Biochemist: The target is a DUF6916 domain-containing protein from an unclassified Brevundimonas: MSVESPPMLLQAYHFTPFAGRQWLVDTQPKAITIQLDEVENLRGGMPGGRDPFVLIFSTPWDTLLVEGHYLMRPGQDAEAVSIHLIPTQTAPGPRRKYHAVFN

The starting antibody Fv, numbered sequentially along each chain, is: VH: QVQLVESGGGVVQPGRSLRLSCAASGFTFSDSEMHWVRQTTGKGLEWVAIITFKNNNKYYADSVKGRLTISRDNSKNTLYLQMNSLRVEDTALYYCARAELLRDGQLVGMDIWGQGTMVTVSS VL: DIQMTQSPSTLSASVGDRVTITCRASQSIGDSLAWYQQKPGKAPNLLIYKADNLYSGVPSRFSGSGSGTEFTLTISSLQPDDFATYYCQQRYSDFTFGQGTRVEIK

A model of the two together, with the target as the first chain:
Amino acid sequence: MSVESPPMLLQAYHFTPFAGRQWLVDTQPKAITIQLDEVENLRGGMPGGRDPFVLIFSTPWDTLLVEGHYLMRPGQDAEAVSIHLIPTQTAPGPRRKYHAVFN
Amino acid sequence: QVQLVESGGGVVQPGRSLRLSCAASGFTFSDSEMHWVRQTTGKGLEWVAIITFKNNNKYYADSVKGRLTISRDNSKNTLYLQMNSLRVEDTALYYCARAELLRDGQLVGMDIWGQGTMVTVSS
Amino acid sequence: DIQMTQSPSTLSASVGDRVTITCRASQSIGDSLAWYQQKPGKAPNLLIYKADNLYSGVPSRFSGSGSGTEFTLTISSLQPDDFATYYCQQRYSDFTFGQGTRVEIK
Repeated sequence: MSVESPPMLLQAYHFTPFAGRQWLVDTQPKAITIQLDEVENLRGGMPGGRDPFVLIFSTPWDTLLVEGHYLMRPGQDAEAVSIHLIPTQTAPGPRRKYHAVFN
Repeated sequence: QVQLVESGGGVVQPGRSLRLSCAASGFTFSDSEMHWVRQTTGKGLEWVAIITFKNNNKYYADSVKGRLTISRDNSKNTLYLQMNSLRVEDTALYYCARAELLRDGQLVGMDIWGQGTMVTVSS
Repeated sequence: DIQMTQSPSTLSASVGDRVTITCRASQSIGDSLAWYQQKPGKAPNLLIYKADNLYSGVPSRFSGSGSGTEFTLTISSLQPDDFATYYCQQRYSDFTFGQGTRVEIK
């Protein structure tokens, strides 16, 4: 990686204001739209560490993202966040679903 | 050379069952997302169901949930639609269709269609 | 459920005319829209995917535009072979089709 900086520890509350909202994914050749469907809190975090959570995203059916790290932003002018997206099986409805796990 | 051929349509009474088949050739069937789409006499395309190539996930239009079942047999390059508890409103020409996956993970839509098989549900 | 509404339902045009067909979605679908052409007695053919991408082998007189809720299919110079019914389809979820636009050659 190109730049070393102190990581900001992302928390579920950084994302909950954006639940149900669309984000942009910095993909080539053009950015795509993804929706933050849900912020799910998990049990069993490490003492002194972050409370674990999962972000659940979805894309239109005809857009399929492979597993990877993506620069994503909640708006055109917003600062990008690096998020690890993992495709998952989806139900209900035929949209592509992805999890981002923060432990 | 890429081809889809539907079969198994016919005339049946309400409440009965039919099984439609779609034989595929000229492409790697096991790597394809497959759809059923129906068209009523006169006009109107209506999507019915999809089966994915990975994990065989299945999704259905609300109008057919619980009555129609999509499935595939990759060893026979064949797509199926099991149609149970048929209703008069299921009368349609049924197409199978392939969705092409581009190398960048985008789908092109339904690029290959069969000729359709007619299902008529009447007393 | 995303409803797709096409207009007009039927249009008549002469060879050489510029023809525009519109498709409106009941909610934003981004660019997840395809256009199909269907001739009588035949299966549909894909023309445009992802709103503005021309499918391989489709003549360049066809083009698509739009995003969000409003989309257009344009035929820049209508040819005799373009007599057909045209359908839009959202591919955002549920794969809903528009009701179709029949193009008649005068």

Structural biologist: All structures and binding effects here are predictions, not measurements, and may be mistaken.

Biochemist: What does heavy-chain Asn55Gly + Gly105Tyr do? Asn55 rests against target Gln89, and Gly105 shares a backbone hydrogen bond with target Leu64.

Structural biologist: Predicted affinity increases, making this variant the template, the design we build on. Gly55 gives up the contact, while Tyr105 keeps the bond, meets target Thr27, Gln28 and Leu65, and hydrogen-bonds to Gln28's backbone. The ring's added packing probably helps, though neither replacement is isolated.

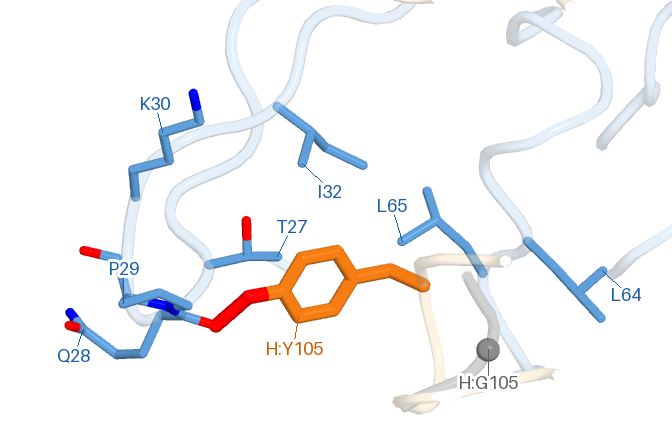
Heavy-chain Gly105Tyr near target Thr27, Gln28 and Leu65, with the old residue gray, the new orange and the target blue. In every panel, a dashed line is a polar contact in that particular model; the discussion ignores those that don't recur across predictions.

Biochemist: And heavy-chain Asn57Glu? The asparagine grazes target Gln89.

Structural biologist: The modelled interaction gets stronger, so Glu57 is kept. It sits against Gln89, perhaps thanks to its longer reach.

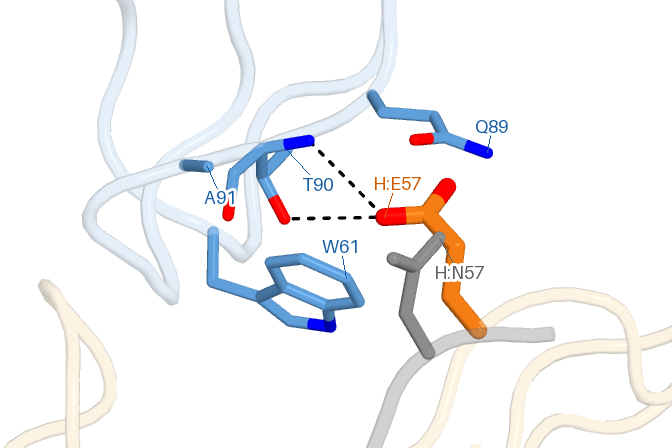
Heavy-chain Asn57Glu near target Trp61 and Gln89.

Biochemist: What about heavy-chain Ala99Arg + Gln106Ile + light-chain Arg91Glu? Ala99 has no lasting contact, Gln106 brushes target Asp62, and Arg91 forms a salt bridge with that aspartate.

Structural biologist: Together they are expected to help, and all join the template. Arg99 and Glu91's backbone hydrogen-bond to target Trp61's backbone, while Ile106 stays peripheral. Those bonds may outweigh the lost bridge and the like charges now adjacent: Arg99 near target Arg96, and Glu91 near target Asp62.

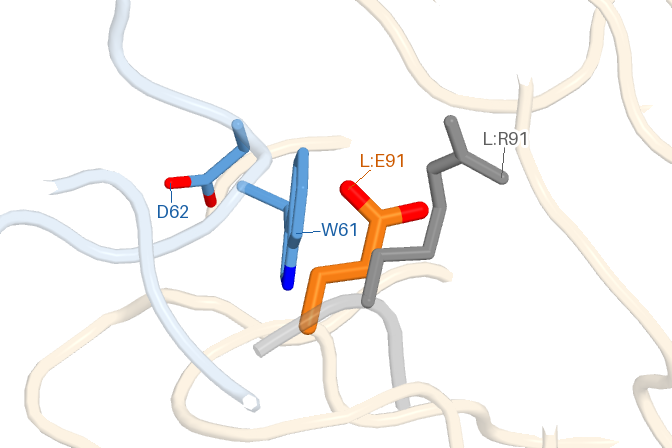
Light-chain Arg91Glu beside target Trp61 and Asp62.

Biochemist: How does heavy-chain Tyr105Gln + Ile106Tyr fare? Tyr105's ring covers target Thr27 and Leu65; Ile106 skims target Asp62.

Structural biologist: Predicted affinity decreases. Gln105 keeps the backbone bond but loses Leu65, and Tyr106 makes only glancing contacts. The ring seems more useful at 105.

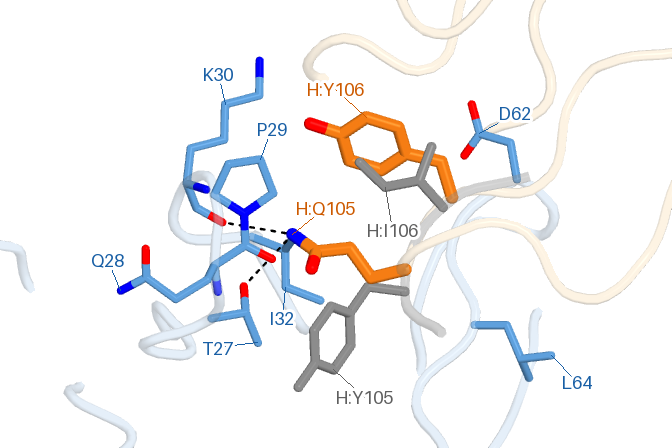
Heavy-chain Tyr105Gln + Ile106Tyr near target Thr27, Asp62 and Leu64.

Biochemist: And heavy-chain Asp104Asn + light-chain Glu91Leu? Asp104 grazes target Leu64; Glu91 contacts target Trp61 and Asp62.

Structural biologist: The modelled interaction gets much weaker. Asn104 reaches target Val66, but Leu91's backbone bonds to Asp62 instead of Trp61, and light-chain Tyr92 loses its backbone bond to target Arg95. That light-chain loop may settle less favorably.

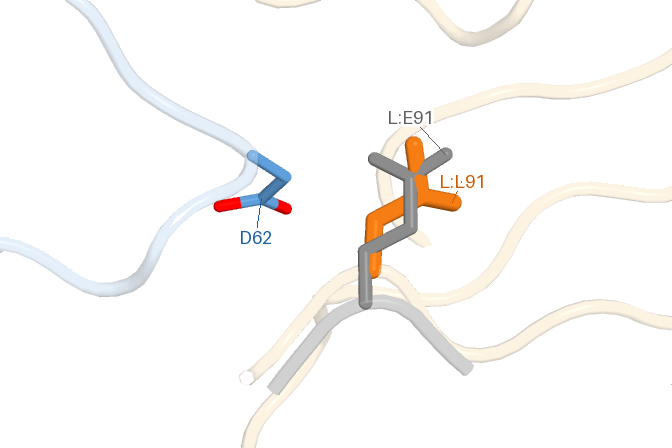
Light-chain Glu91Leu beside target Asp62, with the old binder overlaid on the new pose.

Biochemist: Take heavy-chain Arg103Ile + light-chain Leu33Ile + Ser93His. Arg103 has no stable target partner, Leu33 brushes target Asp62, and Ser93 lies against target Arg95.

Structural biologist: That is expected to hurt considerably. Neither isoleucine engages the target, His93 shifts to target Pro94, and light-chain Tyr92 again loses its backbone bond to Arg95. Histidine may be too bulky, though the other replacements could act indirectly.

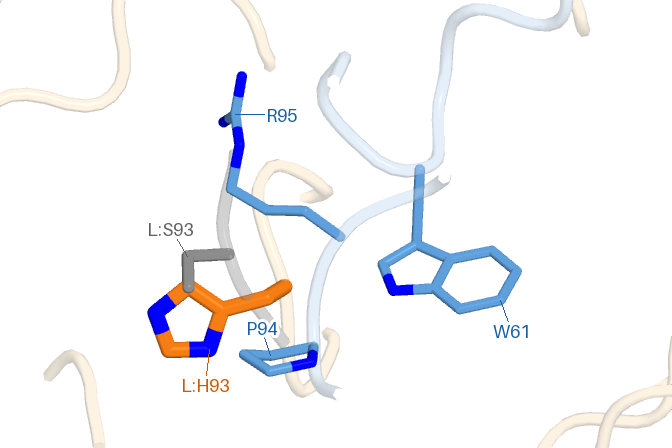
Light-chain Ser93His near target Trp61, Pro94 and Arg95.

Biochemist: What of light-chain Leu33Asp + Lys50Arg + Phe95Leu? Leu33 skims target Asp62, Lys50 forms a salt bridge with it, and Phe95 leans on target Trp61.

Structural biologist: Predicted affinity is essentially unchanged, so the template stays. Asp33 makes no steady contact, Arg50 keeps the bridge and adds hydrogen bonds to target Asp62 and Thr63, and Leu95 still meets Trp61. Gains and costs may cancel.

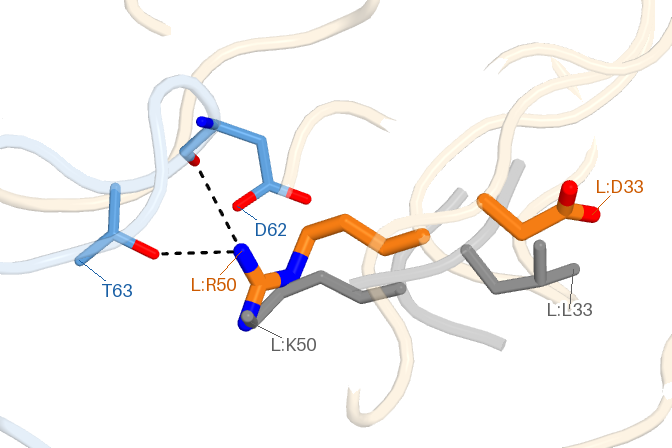
Light-chain Lys50Arg + Leu33Asp near target Asp62 and Thr63.

Biochemist: And heavy-chain Arg103Thr + light-chain Phe95Asp? Of the two, only Phe95 steadily touches the target, at Trp61.

Structural biologist: Predicted affinity decreases sharply. Thr103 remains unengaged, and Asp95 hardly reaches Trp61. A short, charged side chain is probably a poor neighbor for the indole ring.

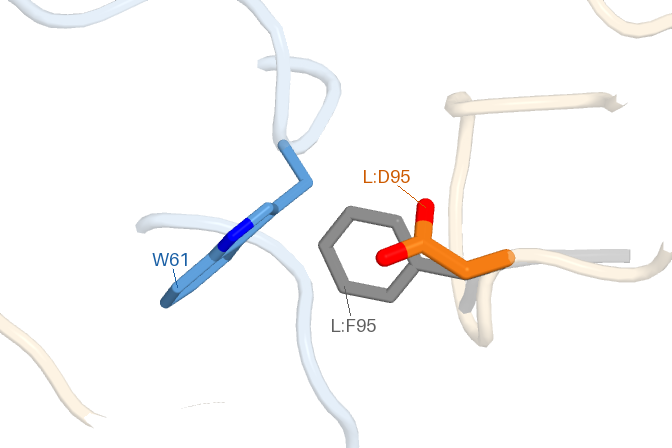
Light-chain Phe95Asp beside target Trp61.

Biochemist: What about light-chain Tyr92Val + Phe95Leu? Tyr92 lies against target Pro60 and Arg95, and Phe95 against target Trp61.

Structural biologist: The modelled interaction becomes far weaker. Val92 keeps Pro60 but loses Arg95, and Leu95 only grazes Trp61. Since Leu95 also appears in a neutral variant, suspicion falls on losing tyrosine, without proof.

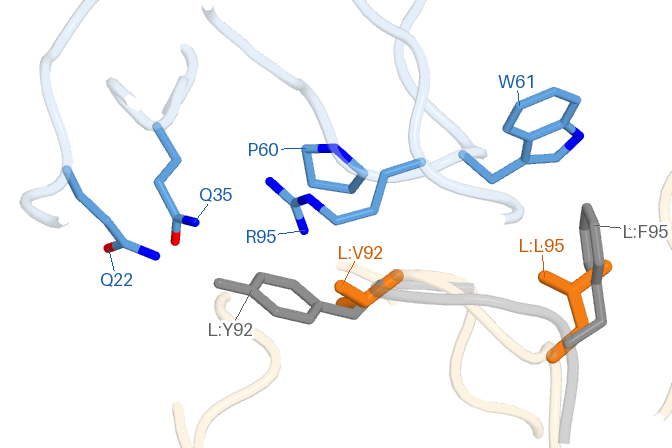
Light-chain Tyr92Val + Phe95Leu near target Pro60, Trp61 and Arg95.

Biochemist: And heavy-chain Lys58Glu? The lysine brushes target Pro92.

Structural biologist: The modelled interaction holds about level, and Lys58 stays. Glutamate is equally marginal, suggesting that charge matters little here.

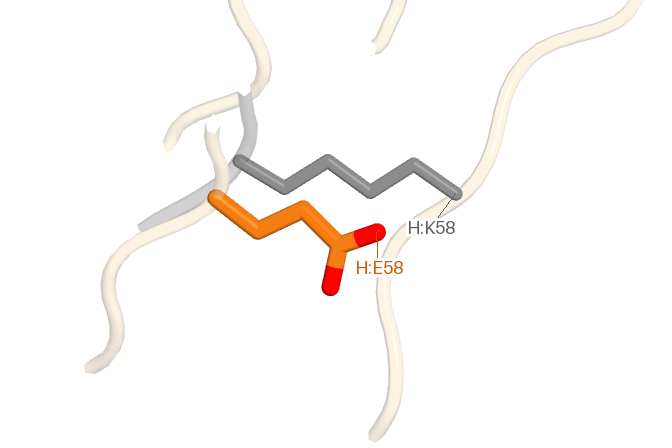
Heavy-chain Lys58Glu, with no target residue close enough to draw.

Biochemist: How about heavy-chain Arg99Glu + light-chain Glu91Leu? Both existing residues hydrogen-bond to target Trp61's backbone and sit near like charges.

Structural biologist: The pair is expected to hurt. Leu91 makes backbone bonds with target Trp61 and Asp62, but Glu99 loses arginine's bond, and light-chain Tyr92 loses its backbone bond to target Arg95. Relieving repulsion apparently fails to compensate.

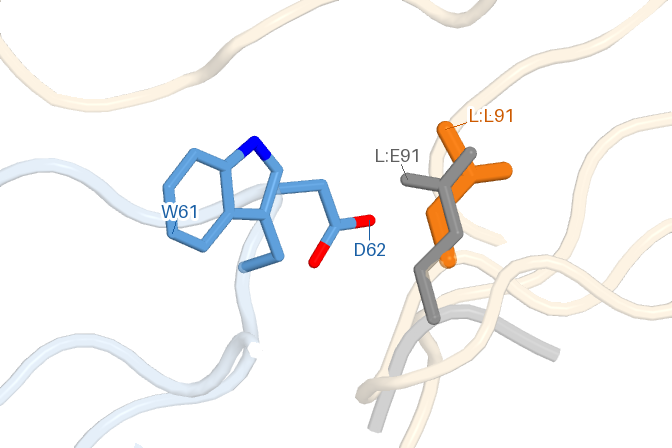
Light-chain Glu91Leu near target Trp61 and Asp62.

Biochemist: And heavy-chain Leu107Asp? Leucine contacts target Leu64 and shares a backbone bond with target Asp62.

Structural biologist: Predicted affinity decreases. Asp107 keeps the bond and gains a salt bridge to target Arg96, but both it and heavy-chain Phe53 lose Leu64. Hydrophobic packing seems worth more here than the ion pair.

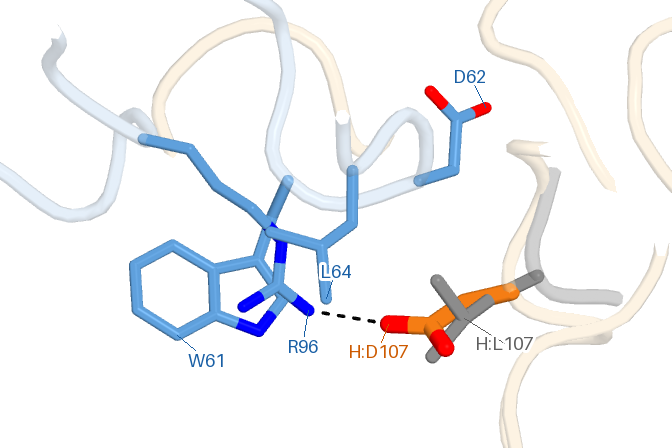
Heavy-chain Leu107Asp near target Asp62, Leu64 and Arg96.

Biochemist: Take heavy-chain Asn56Ser + light-chain Asp94Pro + Phe95Leu. Asn56 skims target Gln89, Asp94's backbone bonds to target Pro94, and Phe95 meets target Trp61.

Structural biologist: The modelled interaction gets weaker. Ser56 stays marginal and Leu95 disengages. The new proline touches target Trp61 and Pro94 but, lacking an amide hydrogen, cannot donate a backbone bond. Either light-chain loss could contribute.

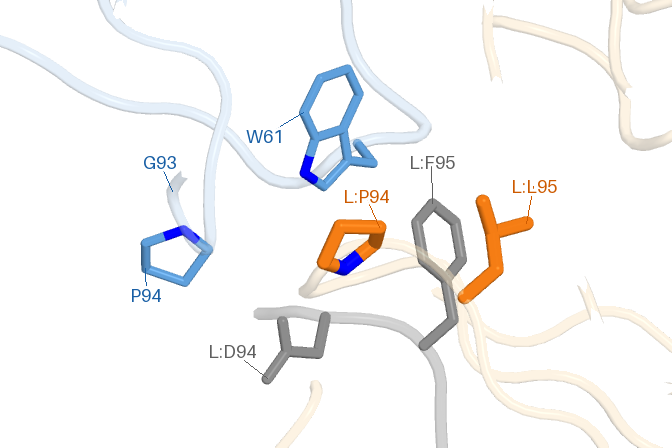
Light-chain Asp94Pro + Phe95Leu near target Trp61, Gly93 and Pro94.

Biochemist: What of heavy-chain Tyr59Lys + Arg99Leu? Tyr59 spans target Trp61, Gly93 and Pro94; Arg99 bonds to Trp61's backbone.

Structural biologist: A large decrease in predicted affinity follows. Lys59 keeps Trp61 and hydrogen-bonds to Gly93's backbone but loses Pro94, while Leu99 has no steady contact. Losing both the broad ring and arginine's bond plausibly loosens the hold around Trp61.

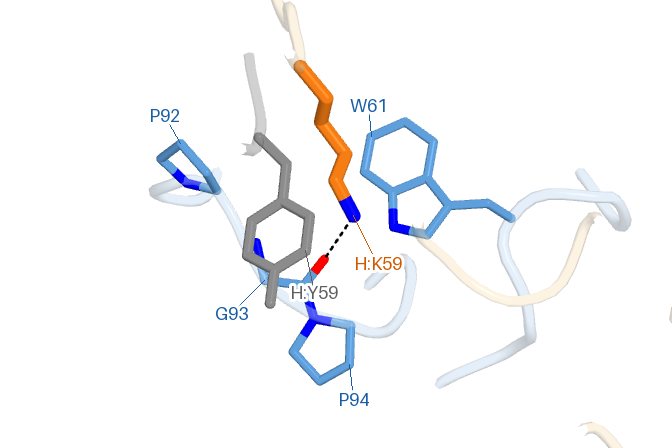
Heavy-chain Tyr59Lys near target Trp61, Gly93 and Pro94.

Biochemist: And heavy-chain Phe53Trp + light-chain Tyr92Gln? Phe53 touches target Leu64; Tyr92 touches target Pro60 and Arg95.

Structural biologist: This is expected to hurt badly. Trp53 retains Leu64, whereas Gln92, like valine, keeps Pro60 but loses Arg95. That again suggests the tyrosine ring matters.

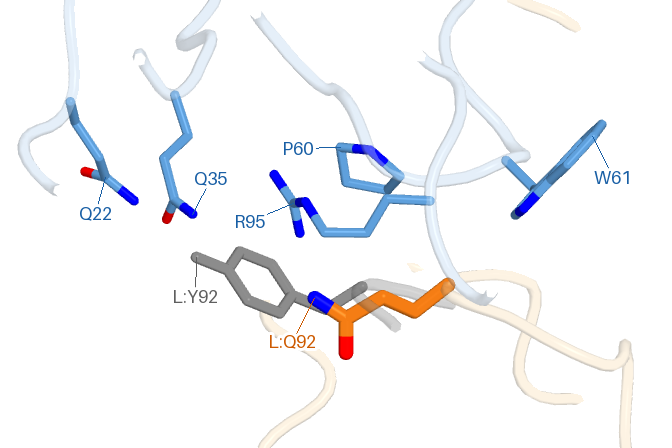
Light-chain Tyr92Gln near target Pro60, Trp61 and Arg95.

Biochemist: What about light-chain Ser32Arg + Phe95Ile? Ser32 hydrogen-bonds to target Asp62, and Phe95 rests on target Trp61.

Structural biologist: The modelled interaction gets much weaker. The antibody cannot be placed reliably, so contacts offer no explanation.

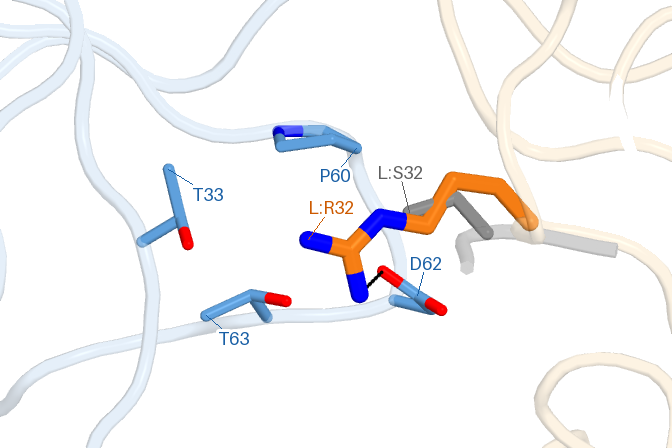
Light-chain Ser32Arg with target Pro60, Asp62 and Thr63.

Biochemist: And heavy-chain Asn56Gly + light-chain Ser93Ala? Asn56 grazes target Gln89, and Ser93 sits against target Arg95.

Structural biologist: Predicted affinity increases, and both are kept. Gly56 and Ala93 make the same contacts as their predecessors, leaving the gain unexplained.

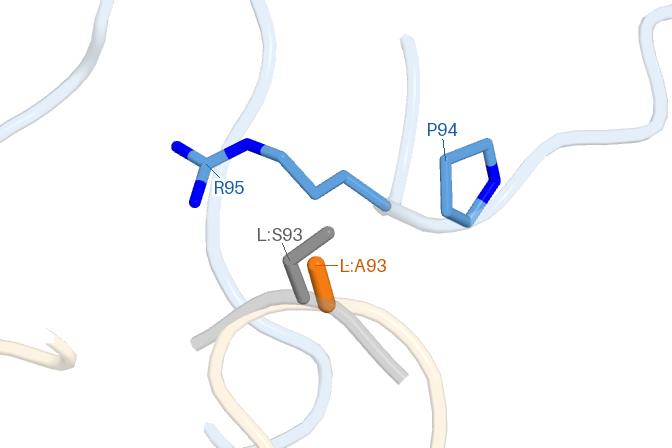
Light-chain Ser93Ala beside target Pro94 and Arg95.

Biochemist: Which design comes out best?

Structural biologist: The one carrying heavy-chain Asn55Gly + Asn56Gly + Asn57Glu + Ala99Arg + Gly105Tyr + Gln106Ile and light-chain Arg91Glu + Ser93Ala. Its predicted affinity is far above the starting design's: VH: QVQLVESGGGVVQPGRSLRLSCAASGFTFSDSEMHWVRQTTGKGLEWVAIITFKGGEKYYADSVKGRLTISRDNSKNTLYLQMNSLRVEDTALYYCARRELLRDYILVGMDIWGQGTMVTVSS VL: DIQMTQSPSTLSASVGDRVTITCRASQSIGDSLAWYQQKPGKAPNLLIYKADNLYSGVPSRFSGSGSGTEFTLTISSLQPDDFATYYCQQEYADFTFGQGTRVEIK

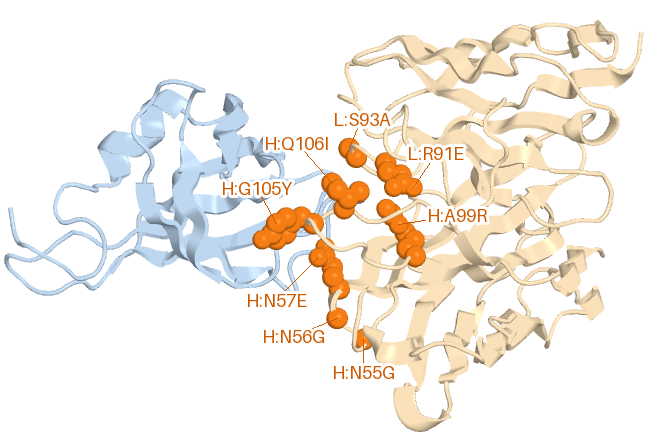
The final complex, with the target pale blue, the binder pale orange and changed side chains as orange spheres.

Biochemist: So what does this target want from a binder?

Structural biologist: The predictions favor surrounding target Trp61 with large hydrophobic or aromatic side chains: heavy-chain Ile50 and Tyr59, and light-chain Phe95. They also favor heavy-chain Phe53, Tyr105 and Leu107 around target Leu64 and Leu65, and light-chain Tyr92 against target Pro60 and Arg95, with a small neighbor at 93.

Polar contacts complete the modelled site. Heavy-chain Glu33 pairs with target Arg96, light-chain Ser32 and Lys50 hold target Asp62, and heavy-chain Arg99 reaches target Trp61's backbone. Backbone bonds come from heavy-chain 105 and 107 and light-chain 91, 92 and 94.

Most replacements come in groups, so individual contributions remain uncertain. Still, the predictions argue against removing those tyrosine rings, putting aspartate at heavy-chain 107 or light-chain 95, or giving the light chain arginine at 32, leucine at 91 or proline at 94.